An arginine projects from one helix of the target, with an aspartate one turn below it and a glutamate next door. It lies within a largely helical site, rich in acidic side chains, on a DUF7344 domain-containing protein from Haladaptatus halobius. The binder is an antibody Fv, numbered sequentially along each chain. All structures and binding effects here come from computation rather than experiment.

Target: MDDKHLEPNDISIDTLITVLSNEHRRIILAYLLQENDPALLEELIDCIVREFQPDGEVRQNELRTFTALKLQHVHLPLMDDVGIIEYDTGLKTVEGMDAIELAKPYLEFVRQNNSK

Starting binder: VH: QVQLQQPGAELVKPGASVKLSCKASGYTFTNSLMNWVKQRPGQGLEWIGNIYTSVGRPHYNEKFKNKATLTVDTSSSTAYMQLSSLTSDDSAVYYCANDYGALYYWGQGTLVTVSA VL: DIVMTQAAPSVPVTPGESVSISCRSSKSVDGFYGFSSVYWFLQRPGQSPQLLIYRISKRASGVPDRFSGSGSGTAFTLRISRVEAEDVGVYYCLQRDFKYVTFGAGTKLELK

That arginine is target R50, which starts out in a salt bridge with heavy-chain D99. Residues labelled heavy-chain or light-chain belong to the binder, and their contact partners belong to the target.

## Heavy-chain S32 and A102

Under heavy-chain S32→G and A102→N, predicted affinity goes up. Neither original residue has a steady contact. The glycine, in CDR-H1, now hydrogen-bonds to E42 through its backbone, while the CDR-H3 asparagine rests against R50 and hydrogen-bonds to both its side chain and backbone. An amide suits that polar spot, though the credit cannot be divided. This variant becomes the running best.

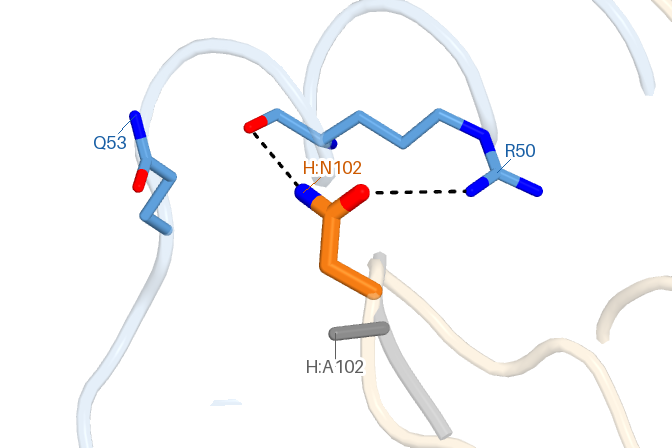
Heavy-chain A102→N beside target R50 and Q53, with the old side chain gray, the new one orange and target residues blue. The close-ups each come from a single predicted structure, whose polar contacts are dashed; the text goes by what most predictions agree on, which may be fewer bonds.

## Heavy-chain Y105 and light-chain F32

With heavy-chain Y105→K and light-chain F32→Q in place, the binder is predicted to roughly match the running best. The lysine loses the tyrosine's hydrogen bond and packing with E57. In CDR-L1, the glutamine still leans on R111 but lets go of K116. Neither ring appears essential, and the running best stays.

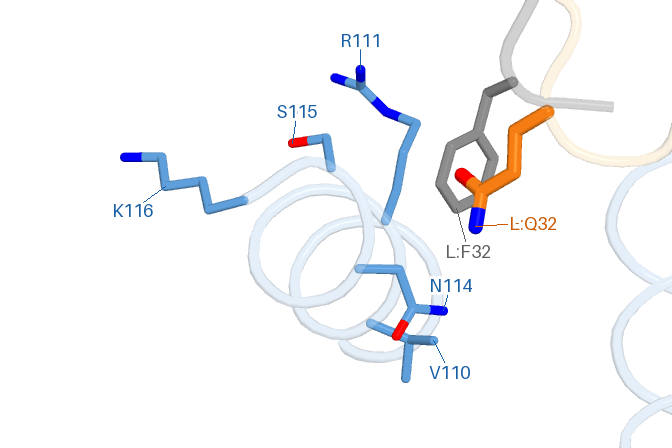
Light-chain F32→Q near target R111, N114 and K116.

## Heavy-chain N31 and N102

Against the running best, the heavy-chain N31→R and N102→Y variant loses on predicted affinity. The CDR-H1 arginine trades packing on R64 for a hydrogen bond to T65. The tyrosine packs against R50 and Q53 and keeps the bond to the R50 backbone, but drops the one to its side chain. Added bulk may be a poor substitute for the amide.

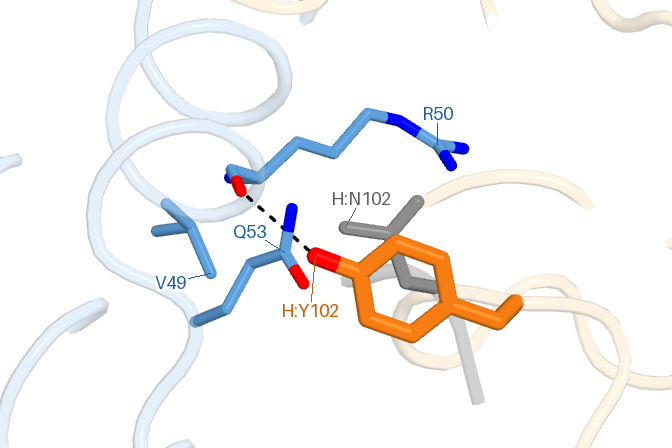
Heavy-chain N102→Y beside target V49, R50 and Q53.

## Heavy-chain Y52 and N102

With heavy-chain Y52→M and N102→Y, the model points to weaker binding. In CDR-H2, the methionine keeps the ring's contacts with E42 and E43 but misses L40. The pose shifts, and this time the new tyrosine only grazes R50, so both the acidic patch and the arginine seem less well held.

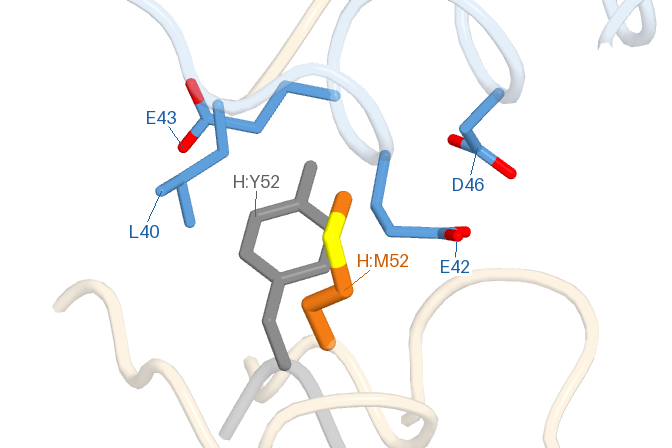
Heavy-chain Y52→M near target L40, E42, E43 and D46.

## Heavy-chain G32 and light-chain F32

Heavy-chain G32→K with light-chain F32→E leaves predicted affinity greatly diminished. The model cannot place this binder reliably, so there are no new contacts to read. A lysine might crowd the spot where the glycine backbone meets E42, but the glutamate, replacing a ring that lay against R111 and K116, could also be responsible.

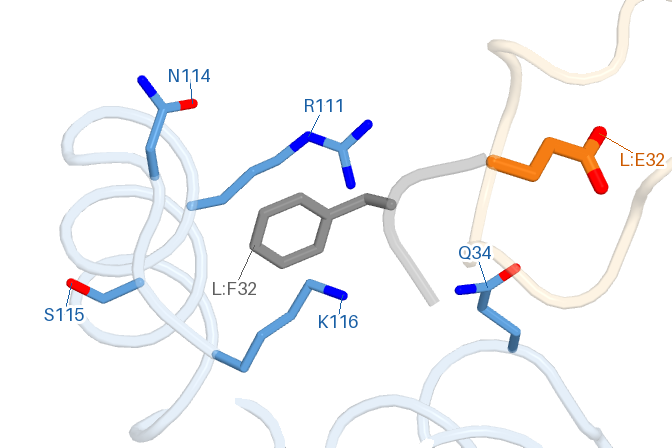
Light-chain F32→E near target R111, N114 and K116, with the variant laid onto the earlier design's pose.

## Heavy-chain S54 and light-chain R96

The modelled complex suggests that heavy-chain S54→D with light-chain R96→L loosens binding. Where the CDR-H2 serine just brushed E42, the aspartate puts like charges together, though it also pairs with K92. The CDR-L3 leucine still packs on R50 and removes a nearby positive charge, but gives up the salt bridge to D46. That bridge may be worth the repulsion that comes with it.

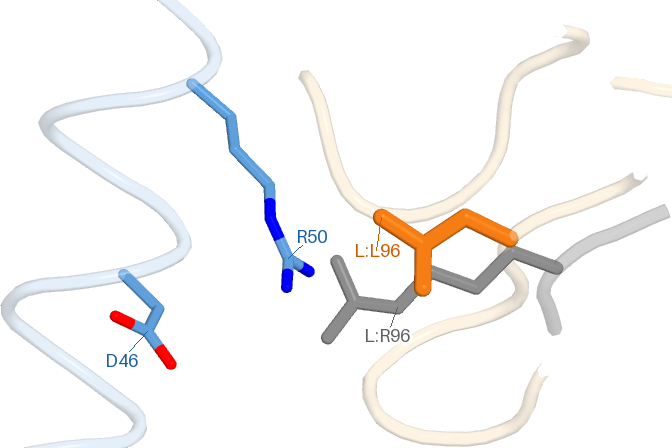
Light-chain R96→L beside target D46 and R50.

## Heavy-chain N102 and light-chain Y33

Under heavy-chain N102→Y and light-chain Y33→N, computed affinity drops sharply. The pose moves, and the heavy-chain tyrosine packs on Q53 without bonding to R50. In CDR-L1, a ring that covered I27 and A30 and reached K116 gives way to an amide that hardly meets the target. Uncovering that hydrophobic patch probably adds to the cost.

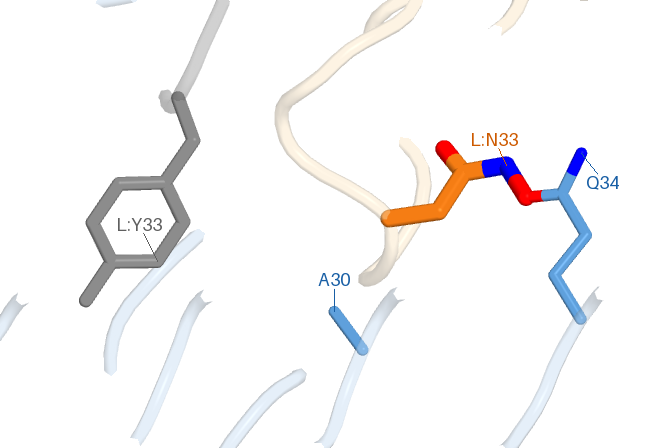
Light-chain Y33→N near target A30 and Q34, with the old binder laid onto the new pose.

## Heavy-chain Y52 and light-chain R96

With heavy-chain Y52→M and light-chain R96→E, the binder is expected to underperform the running best. The glutamate turns repulsion from R50 into a salt bridge, which looks attractive, but forfeits the bridge to D46. The methionine again misses L40, and CDR-H3 loses hydrogen bonds to Q60 and E57. Pairing with R50 does not appear to cover those losses.

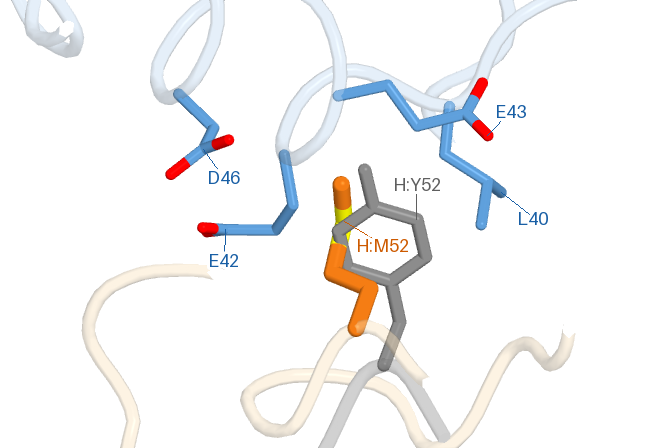
Heavy-chain Y52→M against target L40, E42, E43 and D46.

## Heavy-chain Y100 and light-chain Y33

The heavy-chain Y100→Q and light-chain Y33→S variant falls behind on predicted affinity. The CDR-H3 tyrosine spanned Q60, N61 and R64, whereas the glutamine holds only Q60. The serine finds a hydrogen bond to E51 but leaves I27 and A30, and the pose shifts. Smaller polar groups seem unable to replace these broad ring surfaces.

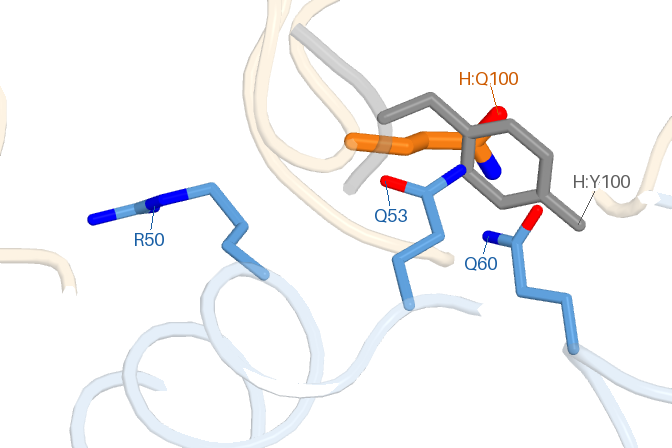
Heavy-chain Y100→Q near target R50, Q53 and Q60, with the old binder laid onto the new pose.

## Light-chain F98 and K99

With light-chain F98→G and K99→R, both in CDR-L3, the binder is predicted to bind better. The glycine surrenders nearly all the ring's packing on Y31, Q34 and E35. The lysine bridged E35 and E43; the arginine bridges D37 and E43, lies against E35 and hydrogen-bonds to the P38 backbone. Its guanidinium can serve several acceptors at once, and the glycine may give it room, although neither substitution is tested alone. Light-chain S36 also gains a bond to Q34. This variant becomes the running best.

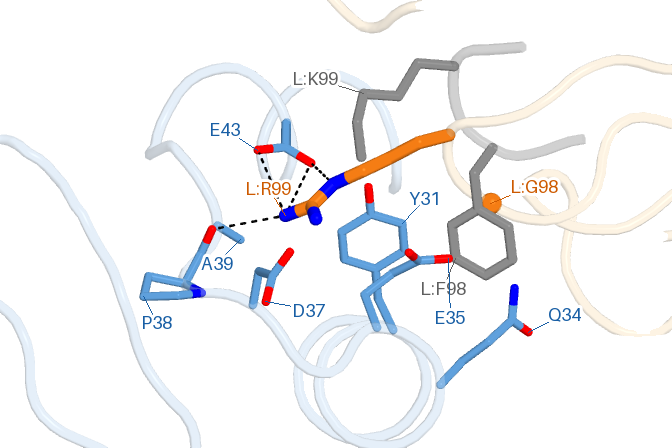
Light-chain F98→G and K99→R among target Y31, Q34, E35, D37, P38 and E43.

## Heavy-chain Y100 and light-chain D97

Predicted affinity is much reduced by heavy-chain Y100→G with light-chain D97→H. The glycine loses the tyrosine's hydrogen bond to E57 and its packing on Q60, and may make CDR-H3 floppier. The CDR-L3 histidine fails to keep the aspartate's bond to Q34, and light-chain S36 loses its own. Both chains therefore give up contacts.

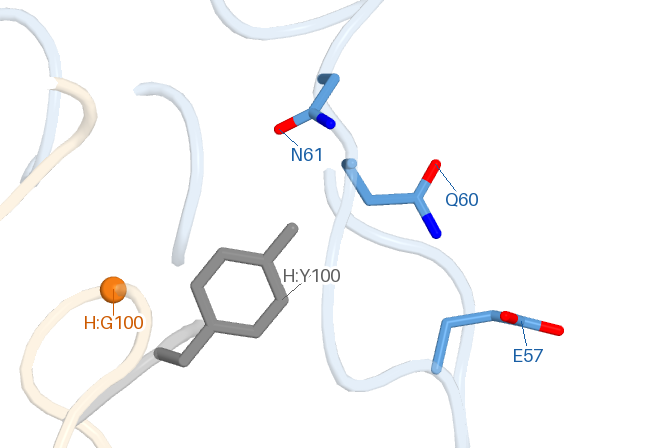
Heavy-chain Y100→G near target E57, Q60 and N61.

## Heavy-chain Y100 and light-chain G98

The model suggests that heavy-chain Y100→D with light-chain G98→K weakens binding. Both form salt bridges, the aspartate with R64 and the lysine with E35. The lysine also restores packing on Y31, Q34 and E35 and bonds to the Q34 backbone. However, the tyrosine's hold on E57 and Q60 goes, as do the bonds from light-chain S36 and D97 to Q34. Surface salt bridges compete with water and may not repay such losses.

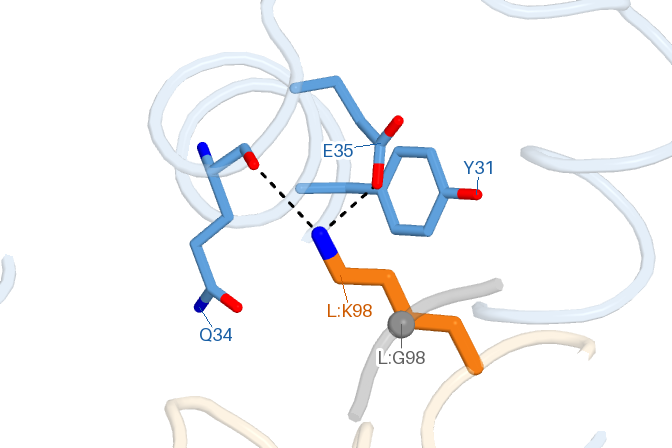
Light-chain G98→K beside target Y31, Q34 and E35.

## Light-chain D30 and R99

Under light-chain D30→E and R99→P, modelled affinity goes down steeply. The CDR-L1 glutamate preserves the salt bridge to R111. The proline keeps none of the arginine's contacts with E35, D37, P38 and E43, and the neighbouring bonds to Q34 disappear. With no charge and a constrained backbone, proline is the likelier cause.

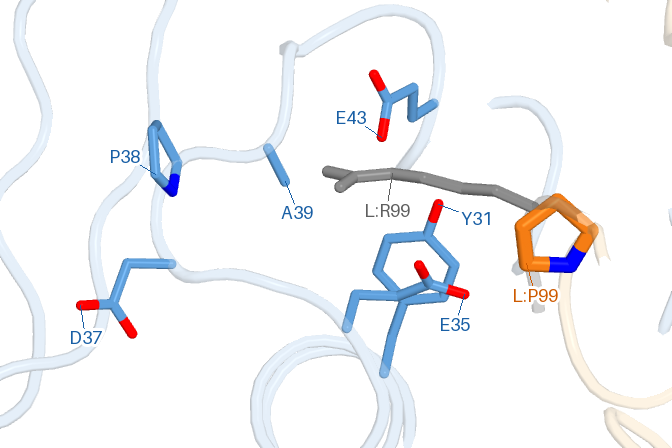
Light-chain R99→P near target E35, D37, P38 and E43.

## Heavy-chain Y52 and light-chain S36

With heavy-chain Y52→N and light-chain S36→K, the binder is predicted to fall far short of the running best. The asparagine scarcely reaches E42, E43 and D46, where the ring packed. The long CDR-L1 lysine loses the serine's hydrogen bond to Q34. Heavy-chain Y100 also leaves E57 and Q60, suggesting that the disturbance spreads.

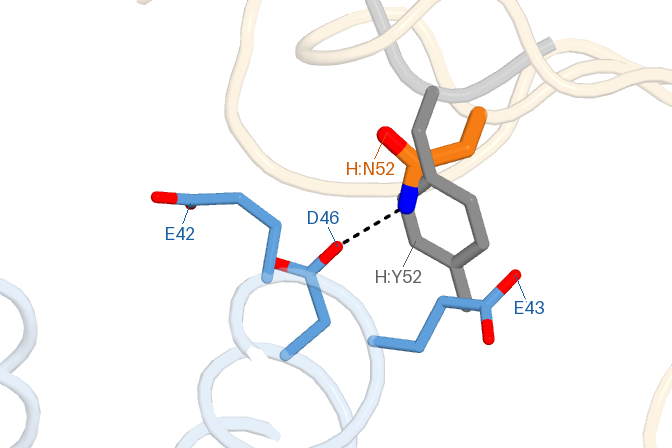
Heavy-chain Y52→N near target E42, E43 and D46.

## Heavy-chain N102 and light-chain Y54

The heavy-chain N102→K and light-chain Y54→F variant loses to the running best on computed affinity. The asparagine hydrogen-bonded to Q53 and the R50 backbone; the lysine merely packs on Q53, and its charge is probably unwelcome near R50. The framework tyrosine's contact with Q53 vanishes when its hydroxyl is removed.

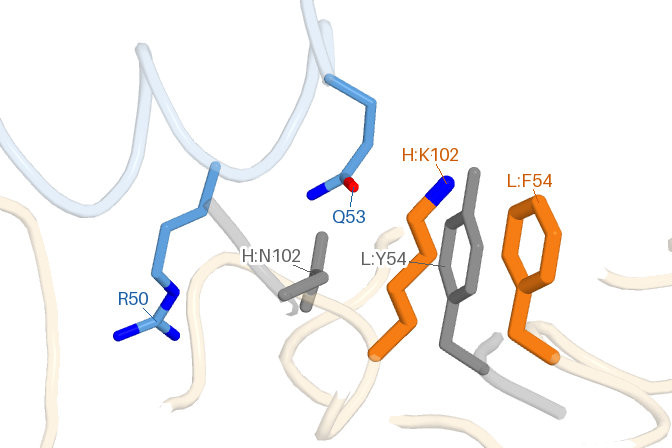
Heavy-chain N102→K and light-chain Y54→F beside target R50 and Q53.

## The resulting design

The best design carries heavy-chain S32→G and A102→N with light-chain F98→G and K99→R. It is predicted to bind far better than the start, with a confidently modelled interface.

Final binder: VH: QVQLQQPGAELVKPGASVKLSCKASGYTFTNGLMNWVKQRPGQGLEWIGNIYTSVGRPHYNEKFKNKATLTVDTSSSTAYMQLSSLTSDDSAVYYCANDYGNLYYWGQGTLVTVSA VL: DIVMTQAAPSVPVTPGESVSISCRSSKSVDGFYGFSSVYWFLQRPGQSPQLLIYRISKRASGVPDRFSGSGSGTAFTLRISRVEAEDVGVYYCLQRDGRYVTFGAGTKLELK

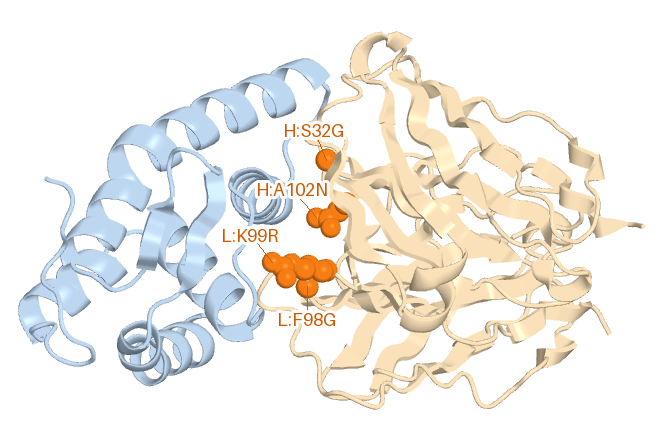
The whole final complex, target pale blue and binder pale orange, with side chains that differ from the start as orange spheres.

Since substitutions always come in pairs, the preferences at single positions are inferences. Around target R50, the predictions favor an acid at heavy-chain 99, which is never varied, a compact amide at heavy-chain 102, and an arginine at light-chain 96 reaching D46. For target E35, D37 and E43, they favor an arginine at light-chain 99 next to a glycine. Glycine also appears to suit heavy-chain 32.

They favor tyrosines at heavy-chain 52 over E42, E43 and D46, at heavy-chain 100 against E57 and Q60, and at light-chain 33 over I27 and A30. Short hydrogen-bonding side chains at light-chain 36 and 97 suit Q34. The predictions argue against shrinking those tyrosines, putting tyrosine or lysine at heavy-chain 102, placing an acid beside E42 or proline at light-chain 99, and trading established packing and hydrogen bonds for a new salt bridge.